# Substitutions in a minibinder against a Gemmata cupin domain protein

Target, a cupin domain protein from Gemmata: MLSALADVLESLPALLDDPTAWDSLIVNRRKPTTYRVFRYLPDGLRISLHKFDPCATHEAYPHPHPWPGAFALLEGSYRMWVGFTPDLESLEPITVTETVLTAGSRYEIIEPRTWHSITPLEECWTVMVNGLPWKERMHGEARKAPRAL

Starting minibinder, 65 residues: RNLKYAFSEDASPEDRQLGLDYIKDLMDEKLNSPNTLEIEEDGYTKSDPFKDYTDEEIEDLIYDY

This is the structural model for those sequences.
Amino acid sequence: MLSALADVLESLPALLDDPTAWDSLIVNRRKPTTYRVFRYLPDGLRISLHKFDPCATHEAYPHPHPWPGAFALLEGSYRMWVGFTPDLESLEPITVTETVLTAGSRYEIIEPRTWHSITPLEECWTVMVNGLPWKERMHGEARKAPRAL
Amino acid sequence: RNLKYAFSEDASPEDRQLGLDYIKDLMDEKLNSPNTLEIEEDGYTKSDPFKDYTDEEIEDLIYDY
């Protein structure tokens, strides 16, 4: 995923020249509140540009991803907790690490048993690239996000 | 505009800020669109494009960051 992120970041200026290709949504059911603009590439990768509002550590919620992802911080800092479960059915991850990421940080989550939570310390701006859902977590493998509708 | 180098590891602070401003402008444009207002209601459209998805699938699509 980090190689795909690097390619996306190189192409991003050209991708931004077409604002009609991007859709938007606000995630505000759980913290941090997230403002997203996103698009798909021809190969099925999704690009998301995020703004995160700061939140308290106890408000940030741990979650796994249904797909592999790579992430770049463009502005701001956030604390990230990373956890791991022994299998896909467990809902009680064991802490692996806690770290603070700042502008210029890049990372990937490419293991389906990996959990994380994000506690922005200030307003943050990021780029995320994700692939197709894991076979082990698939919910309608041929489906794309509703963008295609 | 030529943002060619804005997101490279070697970008100057000025070029990085130019790229960030472009992203911020895109975000403001899209979030102020009439179509975005329909999405802000829990991240779903007015139609039900998610009718075949489970609640867990929908949550993963919406809350992913």

The binder's first helix and its loop residue F7 covered a largely hydrophobic target surface that included L16, V37, L49, L74 and W125. Binder T36 and the following strand lay beside the target strand carrying S24 and L25. The binder's second helix led to D64, paired with target R46, and to Y65, which sat among target P32, F52, H63 and I118.

All structures and binding effects described here were computed, and none was measured. Each mutant was made from and compared with the template, the best design up to that point.

## K4R

K4R had a neutral predicted effect and was not kept. The loop lysine only grazed target P13, and arginine merely brushed target E10 and P13. Although the binder shifted, neither side chain engaged the target closely.

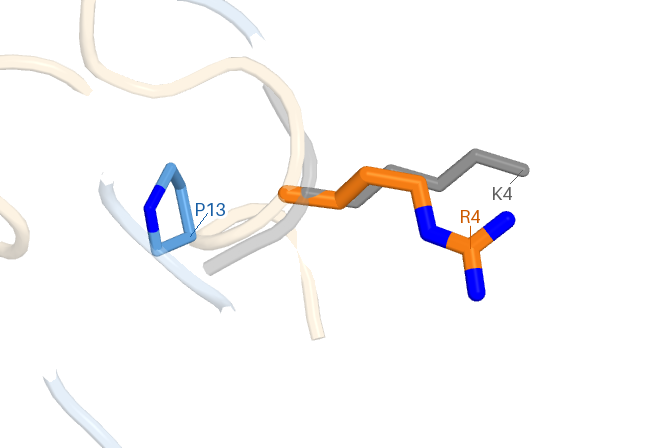
K4R beside target P13, with the old side chain gray, the new one orange and the target blue. These views use one predicted model apiece and draw its polar contacts as dashes; the discussion ignores those that don't recur across predictions.

## E9P + K24E

E9P + K24E gave a predicted loss. Binder E9, in a loop, had formed a salt bridge with target R106, and K24, in the first helix, another with target E75. The mutant could not be placed reliably, and removing either charge pair could have been responsible.

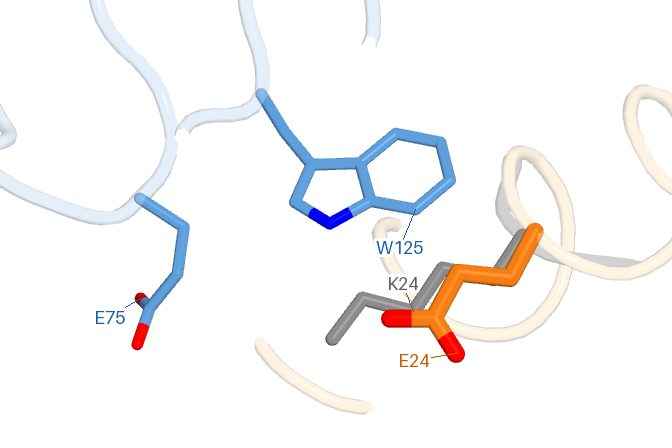
K24E with target E75 and W125.

## I23M + Y63E

I23M + Y63E produced a large predicted gain and became the template. In the first helix, methionine kept isoleucine's contacts with target L16, L49 and W125 and also reached L74, suggesting that a longer, flexible chain fitted this hydrophobic patch. In the second helix, tyrosine's contact with target R29 gave way to a hydrogen bond from the glutamate backbone to target R36. The binder also shifted, and this comparison could not separate the substitutions.

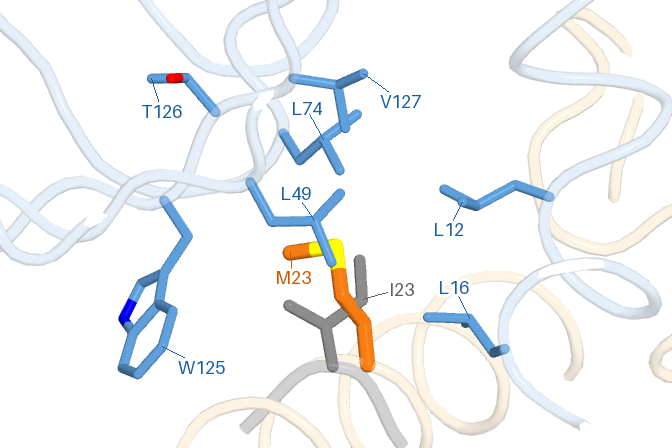
I23M among target L16, L49, L74 and W125.

## L31N + N35T

The L31N + N35T mutant was far less likely to bind, by the model. Binder L31, in the first helix, had rested against target Y35 and V37, whereas loop residue N35 only skimmed target S24. No dependable binding arrangement emerged. Putting a polar amide at a hydrophobic contact seemed the likelier cause.

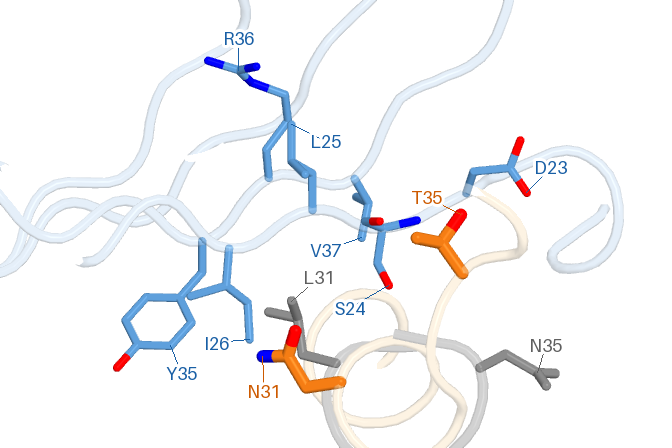
L31N + N35T near target S24, Y35 and V37.

## I39E

The predicted effect of I39E was negative. This strand isoleucine had touched target L25 and R29 and paired its backbone with target I26 and N28. Glutamate found other contacts, but lost L25 and the N28 pairing as the binder moved. A β-branched hydrophobic residue probably supported the strand better.

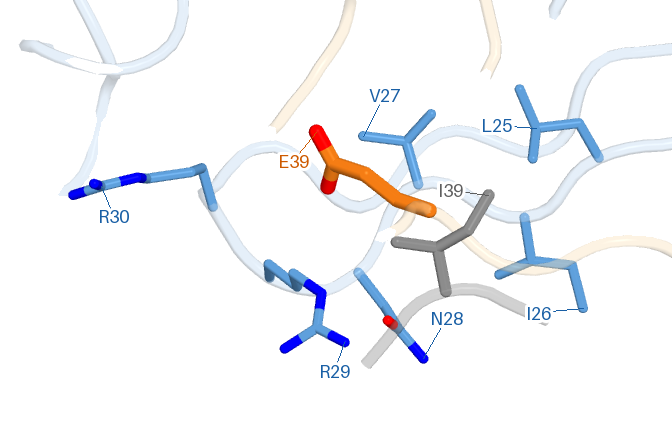
I39E alongside target L25, I26, N28 and R29.

## E38I + E40S

E38I + E40S was predicted to stabilize the complex and was carried forward. The strand's own contacts did not explain why: position 38 loosened against target I26, and position 40 stayed at the fringe of target N28 and R29. Farther away, binder D60 and L61 gained contacts with target R46.

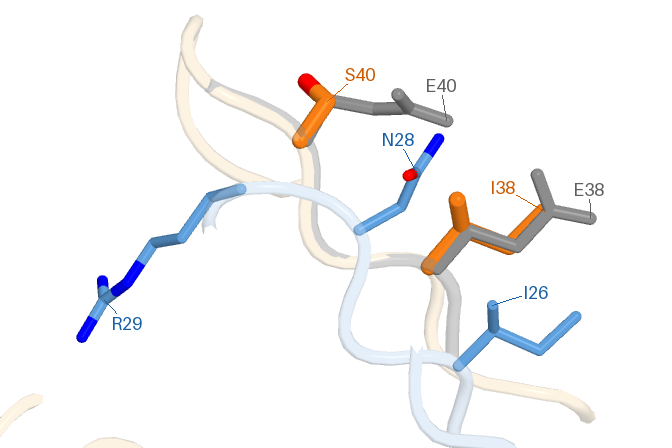
E38I + E40S with target I26, N28 and R29.

## L31F + E41D

L31F + E41D left predicted binding about the same, and the template stood. Phenylalanine retained leucine's contacts with target Y35 and V37 and added S24, I26 and R36, while the shorter loop aspartate drew back from target R29. Position 31 apparently had room for a ring, although opposing effects may have cancelled.

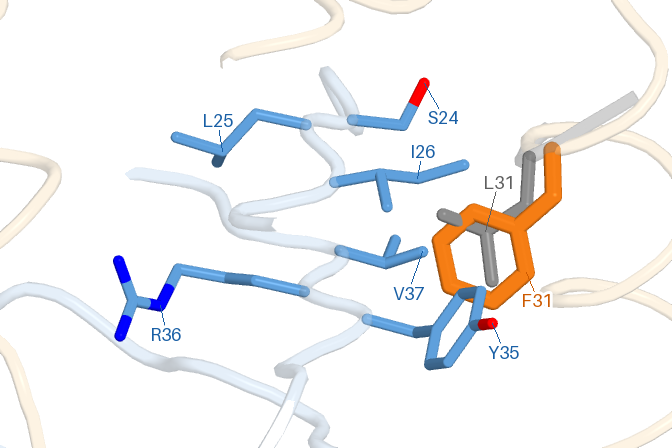
L31F against target I26, Y35 and V37.

## M23K + L26I

M23K + L26I was predicted to destabilize the complex. Lysine hydrogen-bonded to the backbone of target H50 and T126 but gave up methionine's contacts with target L16 and W125. A helical turn away, isoleucine kept target L16 but lost P19 and W22. Either a charge in the hydrophobic patch or the thinner packing could account for the result.

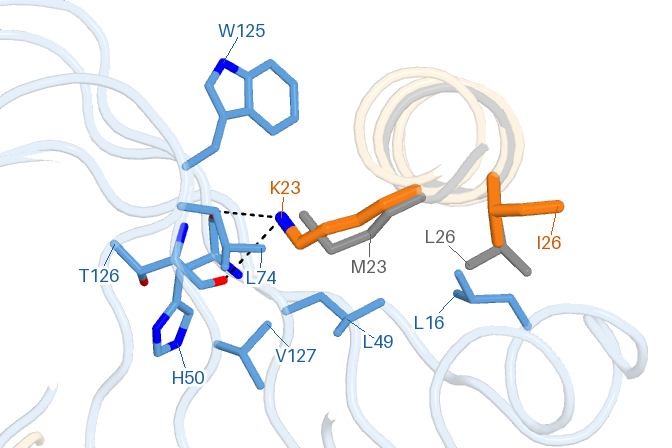
M23K + L26I with target L16, H50, W125 and T126.

## I62V

With I62V, the design was about as likely to bind, by the model, and isoleucine stayed. Shortening this second-helix residue preserved its contact with target V27 and removed the one with target R29, which therefore seemed dispensable.

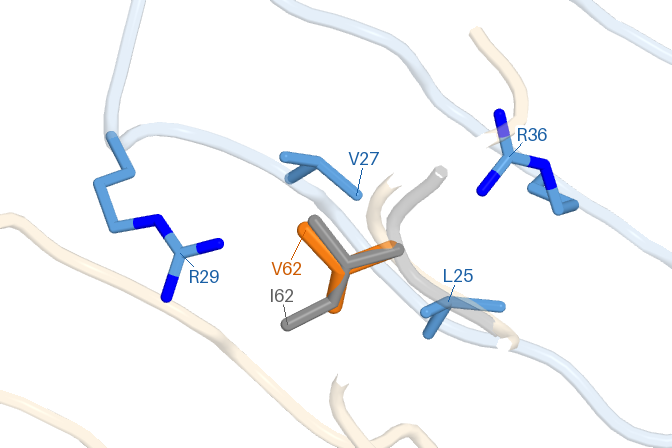
I62V near target V27 and R29.

## L61F

L61F brought no clear predicted gain or loss and was set aside. This second-helix position kept its backbone hydrogen bond to target R36 and its contact with target R46, but no longer touched target F38. The extra bulk offered no evident advantage.

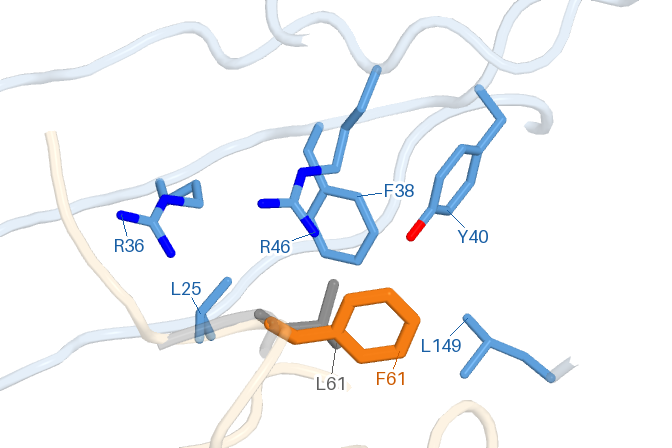
L61F with target R36, F38 and R46.

## K24E + S40D

For K24E + S40D, the predicted effect was negative. Glutamate still lay against target W125, but the salt bridge to target E75 was gone. Binder position 40 remained peripheral to target N28 and R29. Both mutants containing K24E had thus fared worse, consistent with repulsion from E75, though neither isolated that substitution.

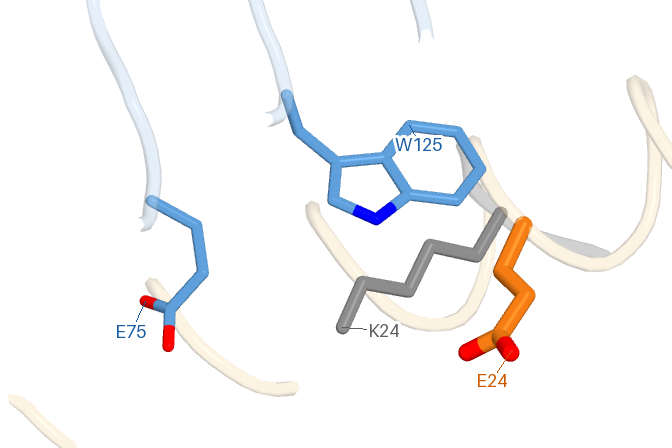
K24E beside target E75 and W125.

## T36L

T36L made the design less likely to bind, by the model. Both loop side chains contacted target S24, L25 and I26, but leucine had no hydroxyl to continue threonine's hydrogen bond with S24. That missing bond was a plausible cause, along with rearranged packing of the binder's first helix.

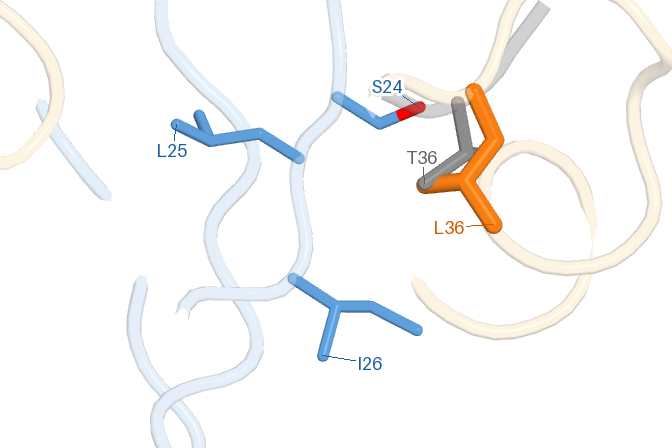
T36L against target S24, L25 and I26.

## Y65I

The predicted effect of Y65I was neutral, so tyrosine remained. At the binder's C terminus, isoleucine kept contact with target P32, F52, Y61 and H63, lost packing with H116 and I118, and added T34. This pocket did not appear to require an aromatic ring.

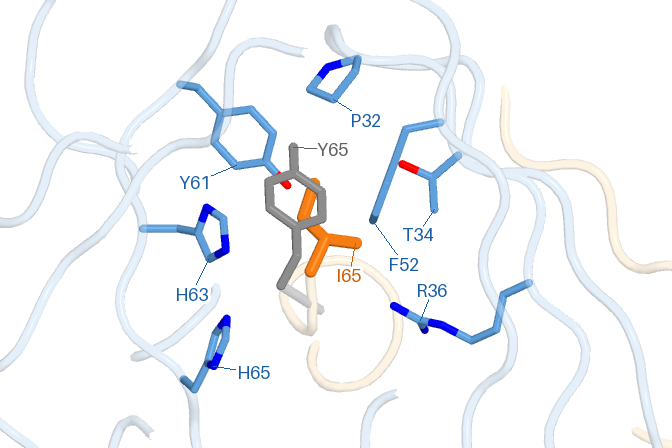
Y65I among target P32, T34, F52 and H63.

## L37H + D60L

A predicted loss followed L37H + D60L. Histidine maintained the strand's backbone pairing with target S24 and I26 but lost leucine's contact with target L25. In the second helix, position 60 exchanged its salt bridge and backbone hydrogen bond to target R46 for contacts with target P66 and R143. Either substitution could have been costly.

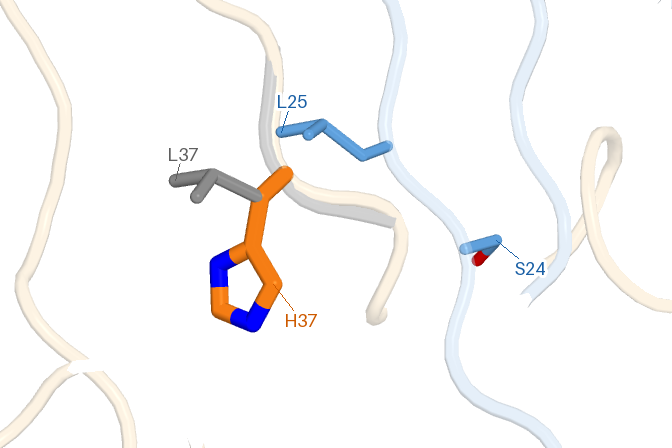
L37H beside target S24 and L25.

## T36Q + D60Q

T36Q + D60Q was predicted to destabilize the complex greatly. Binder Q36 lost threonine's hydrogen bond to target S24 and most of its packing. Binder Q60 lost aspartate's salt bridge to target R46 and found no lasting partner. Together with T36L, this suggested that a compact hydroxyl-bearing residue suited position 36, though the lost charge may also have contributed.

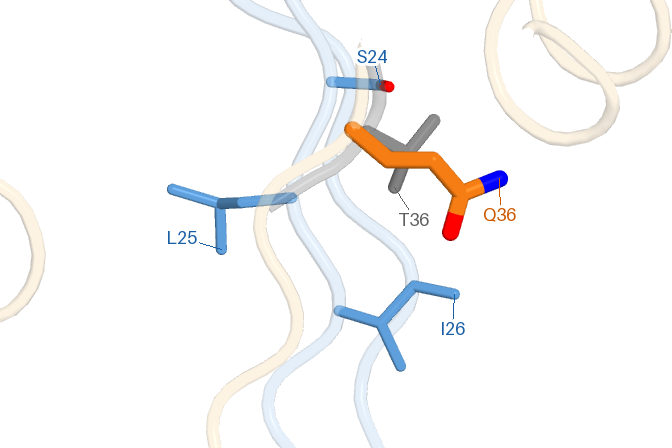
T36Q with target S24, L25 and I26.

## E63Y

E63Y had a positive predicted effect and entered the template. Glutamate had been touching target P66, whereas the restored tyrosine lay against target R30, Y61 and H63 and hydrogen-bonded through its backbone to H63. Its broad ring probably suited these aromatic and cationic neighbours. The reversal also pointed to I23M as the source of the earlier joint gain, although the binder's strand had since changed.

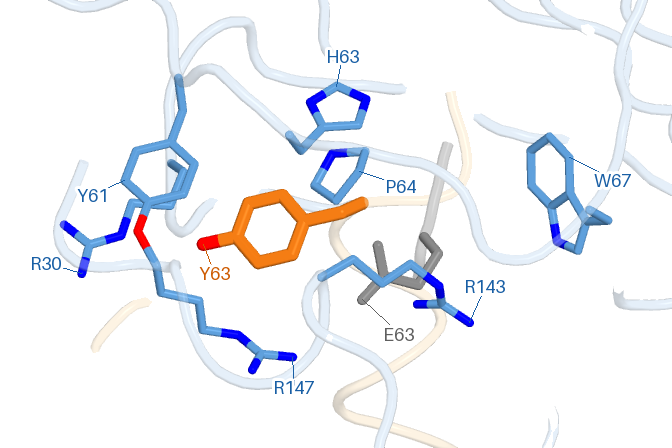
E63Y among target R30, Y61 and H63.

## K24R + Y65F

K24R + Y65F was predicted neither to stabilize nor to destabilize the complex appreciably, and was not adopted. Arginine preserved the salt bridge to target E75 and the contact with W125. Phenylalanine stayed against target P32, F52 and H63 but lost I118. Retaining the positive charge and the ring appeared sufficient.

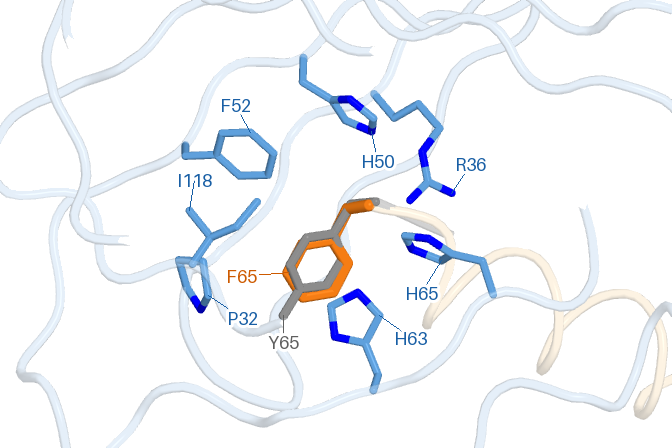
Y65F with target P32, F52, H63 and I118.

## F7E + D64N

F7E + D64N caused a large predicted loss. Binder F7 had nestled among target L9, L12, P13, L16 and L74, whereas glutamate made no persistent contact. In the binder's tail, asparagine replaced the salt bridge to target R46 with a hydrogen bond. Emptying the hydrophobic patch seemed the larger disruption, but neither substitution was tested alone.

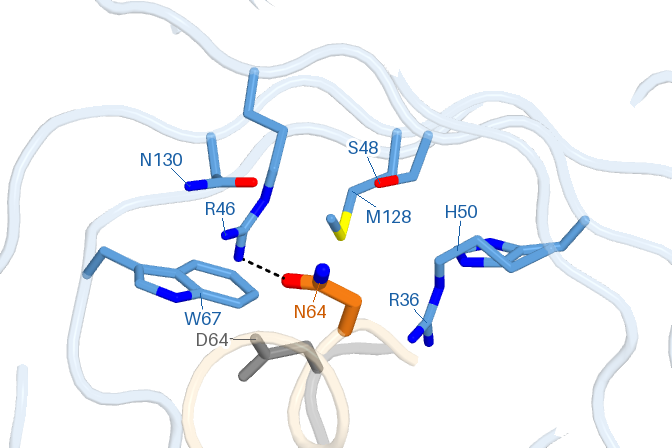
D64N near target R36, R46, H50 and W67.

## The final design

The best design was the template obtained with E63Y. It differed from the start by I23M + E38I + E40S and was far more likely to bind, by the model, with a confidently predicted interface.

Final sequence: RNLKYAFSEDASPEDRQLGLDYMKDLMDEKLNSPNTLIISEDGYTKSDPFKDYTDEEIEDLIYDY

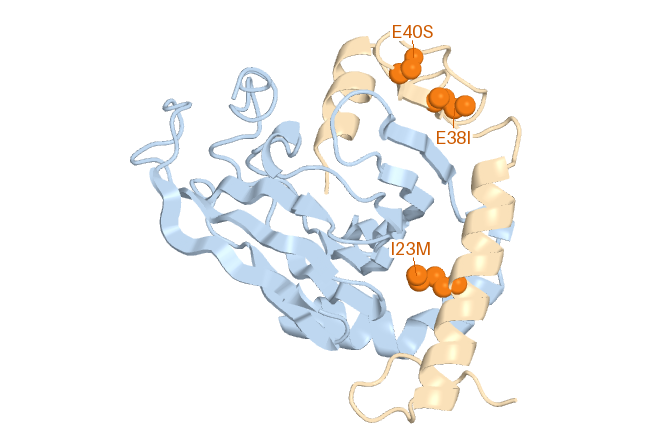
The final complex, with the target pale blue, the binder pale orange and side chains that differ from the start as orange spheres.

## What this target wanted from a binder

The predictions favored hydrophobic coverage of the target surface around L16, V37, L49, L74 and W125, supplied by binder F7, M23, L26, M27 and L31. Methionine appeared the best of the residues tried at 23, and phenylalanine seemed acceptable at 31. Alongside, binder position 24 suited lysine or arginine opposite target E75.

In and near the binder's strand, the predictions favored threonine at 36 for its hydrogen bond to target S24, hydrophobic residues at 37 and 39, and the I38 and S40 pair over glutamates. Near the C terminus, they favored tyrosine over glutamate at 63 and designs that kept aspartates at 60 and 64 near target R46. Binder positions 61, 62 and 65 tolerated the hydrophobic alternatives tried.

The clearest substitutions to avoid were I39E and T36L, each a predicted loss on its own. Paired substitutions also argued, less directly, against charged or polar residues at binder positions 7, 23 and 31, an acid at 24, and removal of the aspartate at 60 or 64.